The target is a bacterial phosphoglycerate mutase.

Target sequence: MKKTLHLFRHGETDWNAIRRLQGHTDIPLNDEGRKQARGLQKYFAENPVDVFYSSDLKRAHETAQLANFVLQKPLTTSPELRESFLGDLEGKTRDEVFVLYGEEDWQRWSSVRAEDADFCLPGAESSRETVSRVLRFLTRFCQEHDFTSAGICTHGLVMRRLLHSLNPELKSLIAVPNCRVYPITYDLELKKFHFNHSE

Starting binder: QGYYDFDELNLSPEERRERFKQRQAKFRIQYLARKKQLLEAGEEAEELLEELEEFWEEYQGETPEEERKQYLSYLFDTEEEIEDTLY

Here is the predicted structure of the unmutated complex.
């Protein structure tokens, strides 16, 4: 018996458009982001789900609301689905991070390598912390709720970190542009998530 | 497999057209259910009904060839998309 979770990233915000790190800063969707989110209506009409969950940050919640326009399934928010906490990185561009911490720290922070799993900048979540938090939520959700498939709206760094943790055989970084969807499955008997991705 | 069903790249044109029809049938079911709900809500839902009908008209204009083009666009991630994930 398997459950399917359609993980998807929120639509564009003005901070995405200027490549400014957001983390827990609650920036709303811009007009392009709402257009992208309406495009998810097609995806979910073709891949209907029983329920939606989203991060409680506005950009994710609004995306899930728009994606849910046709199906009108129950939609709940959770802070456990928030973007990685970025601490001092919030509000910064890559160039500003290079000035403050150097290029090597940027690369370690953005890395999915096992050796960097516990690396973090002041106040930020490490990759291991992000993955543990989200997997704990998703596992509880799959075990305690009665559904076959769900739409899960979350954030870019969350999805990258999670997907690479579920499939360590991947050799290339996974792109997660705004409103990109990646399905994963939960095997109720094995109590294990799977992410299959051909390269 | 993961992001979009890349196995569709290995399907014959006939098999791909059949899968496209199956997806359209699923979508039509959801559309009709939502339309019924909005019609039962009366005049207060008129703007939402107009939005739903615009969405339906856009969707009906798609062809199997356009859908394949979308799948192909997701076959290879760009460096820009990889970087954009971080923000």

All structures and binding effects described here come from computation, not from measurement.

With Y87L in the binder, predicted binding appears unaffected. Leu87 keeps the backbone hydrogen bonds to target Asn16 and Gln22 and still meets Arg19, but gives up the ring's contacts with Arg20, Leu21 and Trp106. The backbone may therefore matter more than the ring. The starting design remains the parent sequence, on which the next step builds.

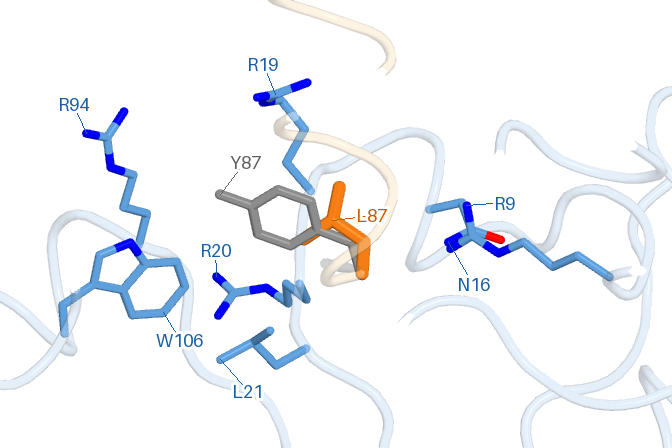
Y87L, with the old side chain gray, the new one orange, and target residues, including Asn16, Arg19 and Trp106, blue. The close-ups each come from a single predicted structure, whose polar contacts are dashed; only those that persist from model to model count as bonds in the text.

For Q1M with Y74G, the predicted direction of binding is upward. Met1 lies against target Arg180, where Gln1 had no stable partner, while Gly74 all but loses the tyrosine's contact with that arginine. Binder Arg23 also gains a salt bridge to target Glu46. Either substitution could be responsible, and both are carried forward.

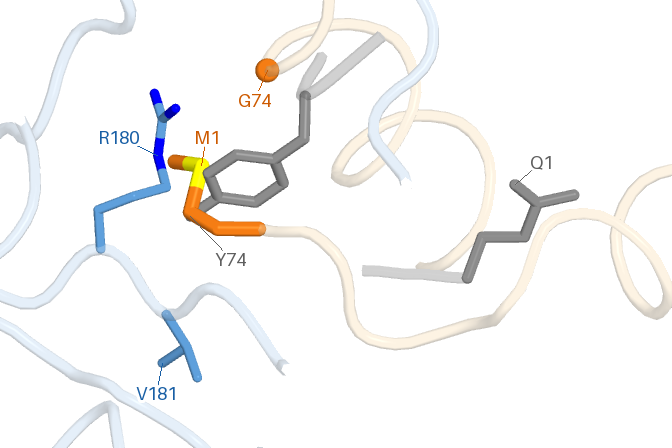
Q1M and Y74G near target Arg180 and Val181, with the old binder overlaid on the new pose.

The next step models F27A, which appears to enhance binding greatly. In helix 2, Phe27 rested on target Ala45 and Val70; Ala27 stays against Ala45 and adds a hydrogen bond between their backbones. The smaller side chain probably lets the helix seat more closely. F27A is kept, although some contacts elsewhere go, including binder Arg23's salt bridge.

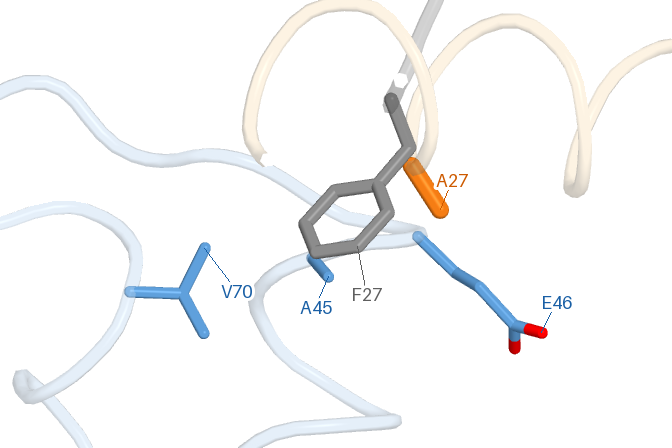
F27A beside target Ala45, Glu46 and Val70.

Next to the parent sequence, the M1Q variant is predicted to bind equally well. Met1 has no lasting contact in this background, and Gln1 only grazes target Arg180, so little seems to be at stake. Met1 stays.

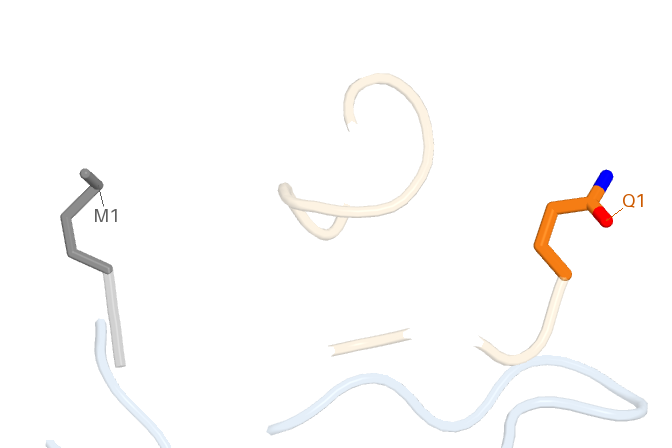
M1Q, with the old binder overlaid on the new pose and no target residue close enough to draw.

Modeling places Y59H, T85L and Y87G together far below the parent sequence. His59 keeps a hydrogen bond to target Glu46 but no longer packs against it. Leu85, lacking a hydroxyl, loses the threonine's hydrogen bonds to target Arg160 and Val176. Gly87 sheds the ring's packing, and its backbone trades target Asn16 and Gln22 for other partners as the binder shifts. Blame cannot be apportioned, and all three are dropped.

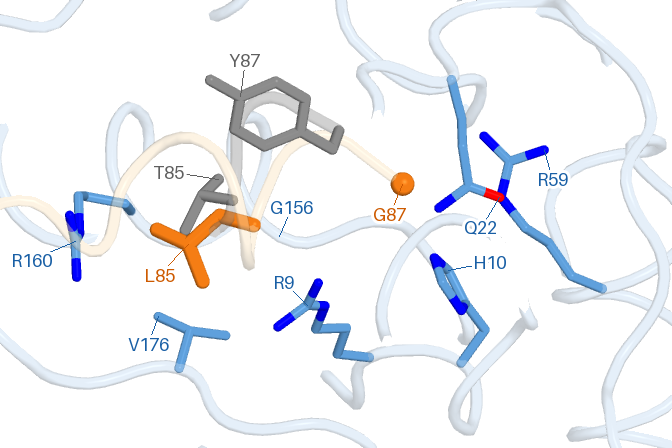
Y87G and T85L near target His10, Gln22, Arg160 and Val176, with the old binder overlaid on the new pose.

Per the model, E81Y probably leaves recognition of the target intact. In helix 5, Tyr81 rests on target Pro177, which Glu81 only brushed, but binder Asp77 loses its hydrogen bond to the target's Ala175 backbone. The changes may cancel, and Glu81 stays.

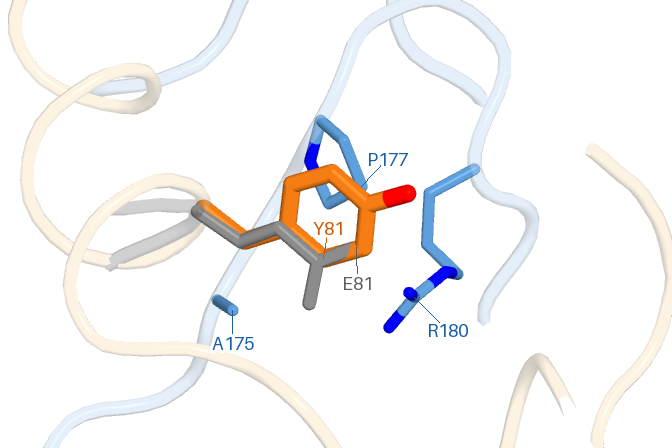
E81Y beside target Ala175, Pro177 and Arg180.

In the presence of Y3H, computed binding appears unchanged. His3, in the N-terminal loop, reaches target Arg180, whereas Tyr3 had no settled contact. That seems to add little, and the substitution is not kept.

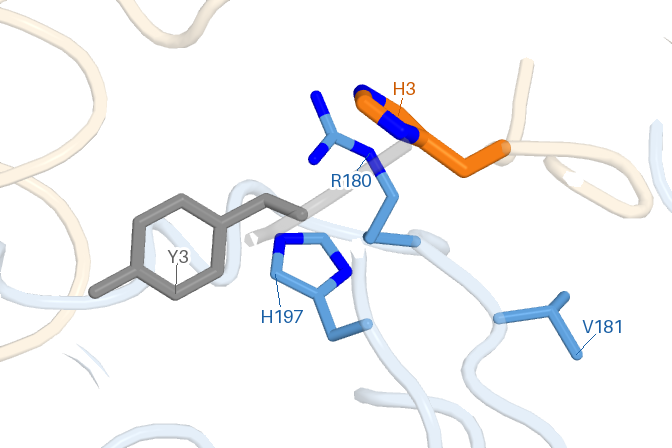
Y3H near target Arg180, Val181 and His197, with the old binder overlaid on the new pose.

For Y3F, predicted binding moves in neither direction. Without the hydroxyl, the ring finds target Tyr182, but as with histidine, an isolated contact from this loop apparently counts for little. Tyr3 remains.

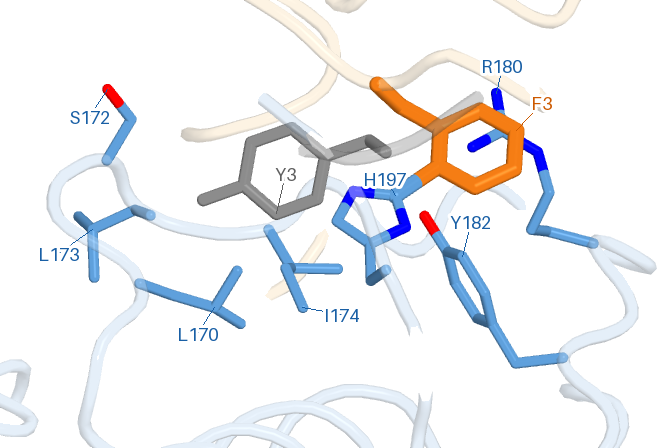
Y3F near target Arg180, Tyr182 and His197.

Modeled next are E81Y, I82D and L86E, which together appear to impair binding. Ile82 lay against target Leu173 and Ala175, and Leu86 against Trp106, Trp109 and Ser110. Their acidic replacements pair instead with target Arg19 and Arg160, respectively, and the binder moves, with Tyr81 now hydrogen bonding to the target's Val176 backbone. Since E81Y alone was neutral, the likeliest reading is that salt bridges do not repay the lost hydrophobic packing. The parent sequence stands.

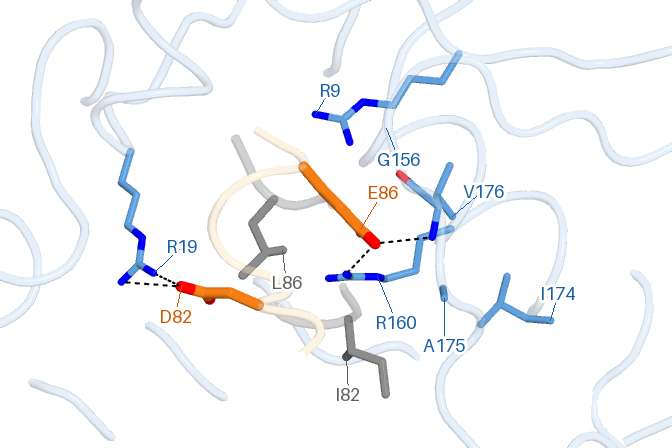
L86E and I82D among target Arg9, Arg19, Arg160 and Ala175.

Compared with the parent sequence, Y4L is expected to bind about as well. Neither tyrosine nor leucine holds on to the target from this loop position, which fits the result. Tyr4 is retained.

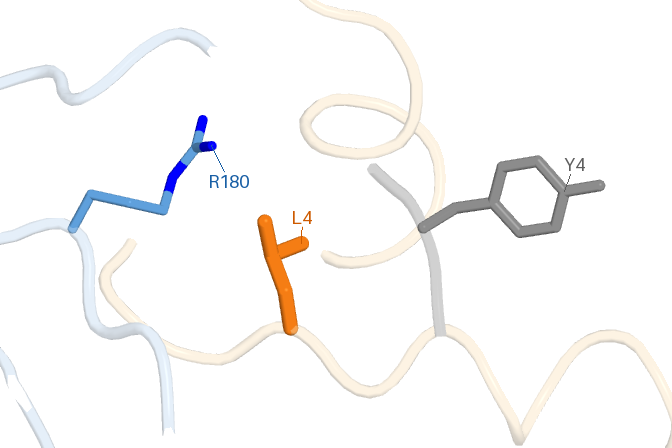
Y4L and target Arg180, with the old binder overlaid on the new pose.

The calculation puts E67D above the parent sequence. In helix 4, both acids form a salt bridge to target Lys42 and sit near the like charge of Glu46, so the local contacts do not explain the gain. It may come from the N-terminal loop, where binder Gly2 and Tyr4 now pair their backbones with target Val181, and Tyr4 leans on target Tyr182. Asp67 is carried forward.

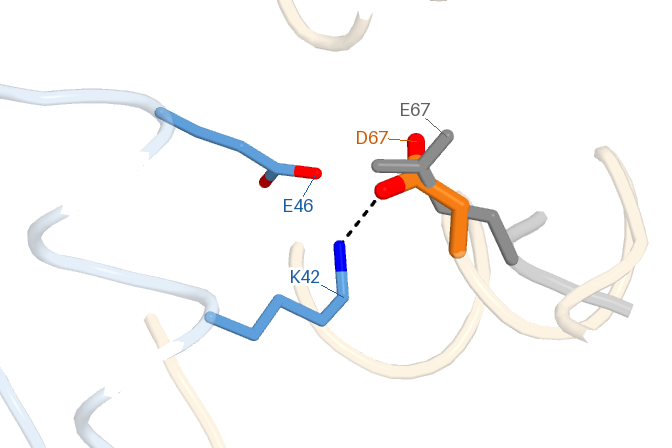
E67D beside target Lys42 and Glu46.

According to the model, Q30V, E51A and G74A together probably impair recognition severely. Val30 keeps target Pro48 and Leu71 but swaps Ala45 for Val70; Ala51 still meets target Phe69, and Ala74 only skims Arg180. These modest changes hardly account for the drop, which may reflect the hydrogen bonds that binder Tyr3 and Tyr4 lose to the target backbone. None of the three is kept.

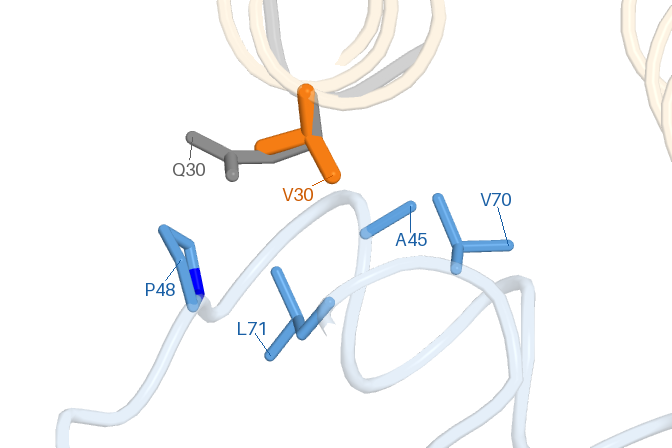
Q30V among target Ala45, Pro48, Val70 and Leu71.

With E62I and S73A present, predicted binding appears unaffected. Ile62, in a loop, keeps the glutamate's packing against target Lys42 without its salt bridge, which thus seems dispensable. Binder residue 73 hardly reaches target Arg180 either way. The parent sequence is unchanged.

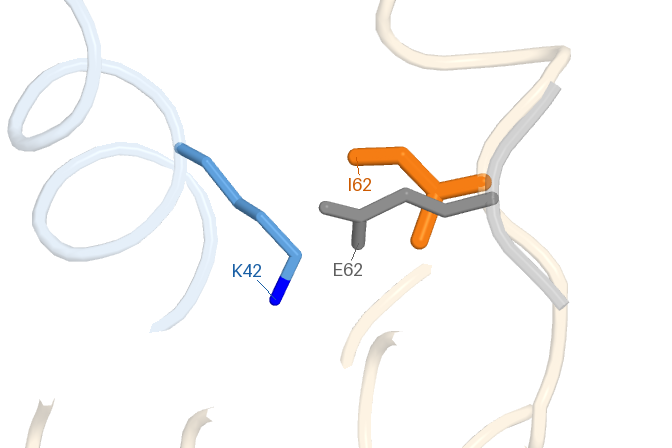
E62I beside target Lys42.

For F6P, Y71R and G74A, the prediction shows no net movement. Pro6 largely withdraws from target Asn196 and Ser198, and Arg71 loses the tyrosine's packing on target Tyr43 and hydrogen bonds to Glu46 and Asn47. Ala74 gains contact with target Arg180, but it is unclear why the losses are tolerated. The set is not adopted.

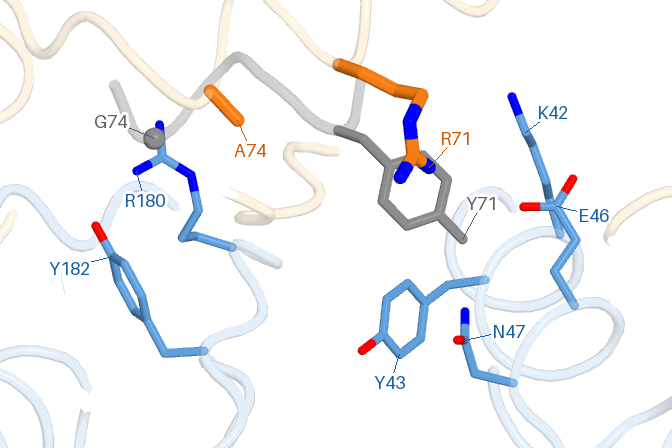
Y71R and G74A near target Tyr43, Glu46, Asn47 and Arg180.

This step models M1Q, E62I and D77P, which appear to enhance binding. Met1 lay on target Gln36 and Gly39, whereas Gln1 pairs its backbone with that of target Cys179. Ile62 and Pro77 keep their packing on target Lys42 and Ala175, respectively, but each forfeits a salt bridge. Target Arg180, released by Asp77, now engages binder Glu81 and the Gly2 backbone. Proline may stiffen its loop usefully, though no variant isolates it. All three enter the parent sequence.

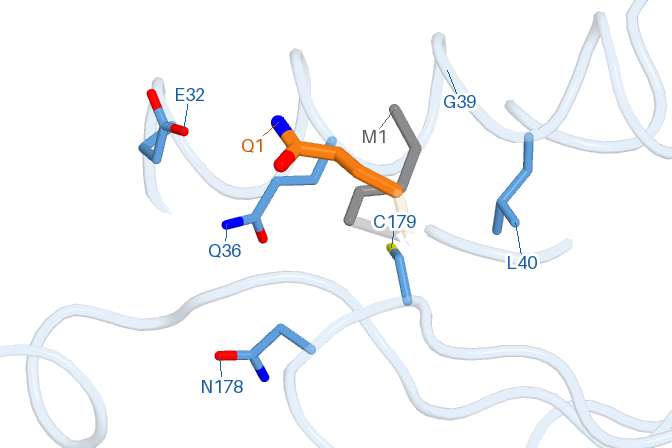
M1Q near target Gln36, Gly39 and Cys179.

Next to the parent sequence, the variant with Q30L, Y71I and Y87R is predicted to bind far worse. It cannot be placed reliably, so its contacts are unknown. The substitutions remove Gln30 from target Ala45, Pro48 and Leu71, take away Tyr71's hydrogen-bonding hydroxyl, and put a positive charge where Tyr87 met target Arg19 and Arg20. Any of these could contribute, and all are discarded.

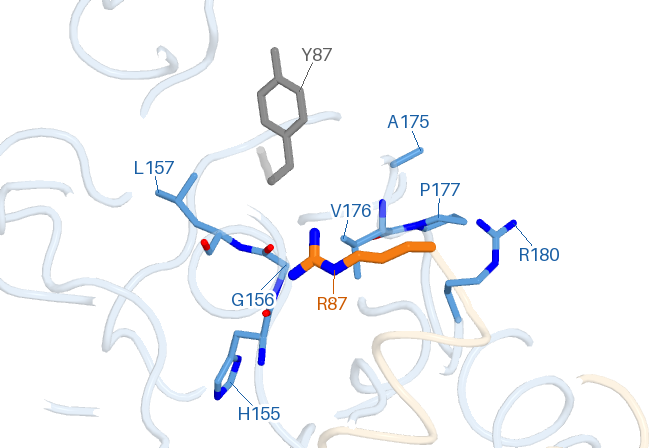
Y87R, with the variant overlaid on the earlier design's pose, near target His155, Val176 and Arg180.

Modeling ranks R34I with I62R far below the parent sequence, again with no trustworthy placement. Arg34 hydrogen bonded to the backbone of target Phe69 and lay along Val70 and Gln72; isoleucine has neither that reach nor a side-chain donor. Arg62, meanwhile, might repel target Lys42, against which Ile62 rested. The effects cannot be separated, and neither substitution is kept.

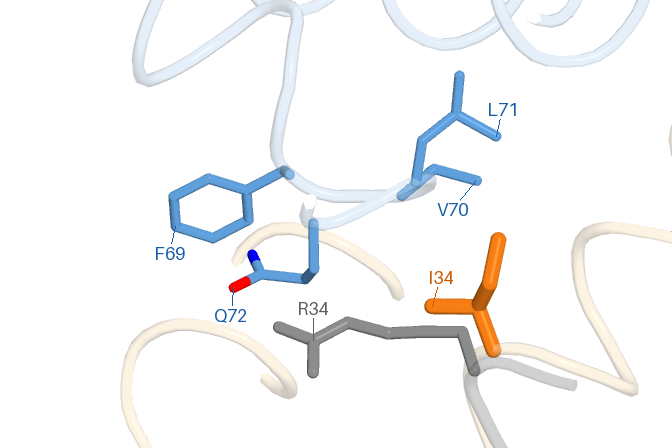
R34I beside target Phe69, Val70, Leu71 and Gln72.

The best design overall differs from the start by F27A, E62I, E67D, Y74G and D77P, and is predicted to bind far better, with a confidently modeled interface.

Final binder: QGYYDFDELNLSPEERRERFKQRQAKARIQYLARKKQLLEAGEEAEELLEELEEFWEEYQGITPEEDRKQYLSGLFPTEEEIEDTLY

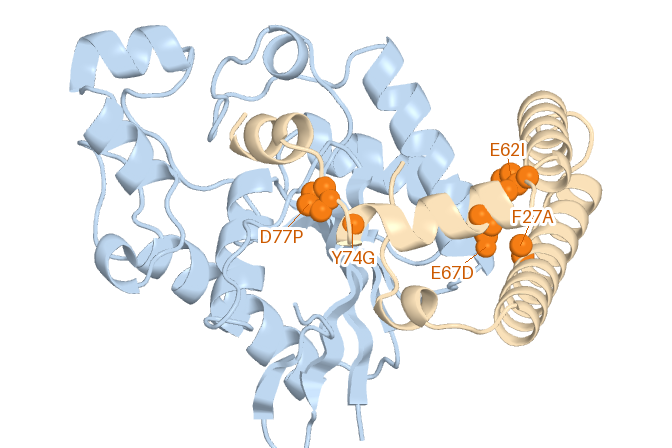
The final complex, with the target pale blue, the binder pale orange and the side chains that differ from the start as orange spheres.

The predictions favor a small side chain at binder position 27, against target Ala45, and the shorter acid at 67, beside target Lys42; these are the gains traceable to single substitutions. Gly74 and Pro77 are favored only as parts of combinations. The better designs also lay their N-terminal backbone along the target strand around Val181.

At the C-terminal end, the predictions favor hydrophobic residues at binder positions 82 and 86, facing target Leu173 and the Trp106 and Trp109 pair, and a hydrogen-bonding threonine at 85. Tyrosine or leucine serves at 87, with its backbone held by target Asn16 and Gln22. Binder Gln30, Arg34 and Tyr59, which face the target's Lys42 to Pro48 and Phe69 to Gln72 stretches, also seem worth keeping. The warnings all come from combined substitutions, but they argue against acids at 82 and 86, glycine at 87, aliphatic replacements at 30, 34 and 85, and arginine at 62 or 87, where the target is already positively charged.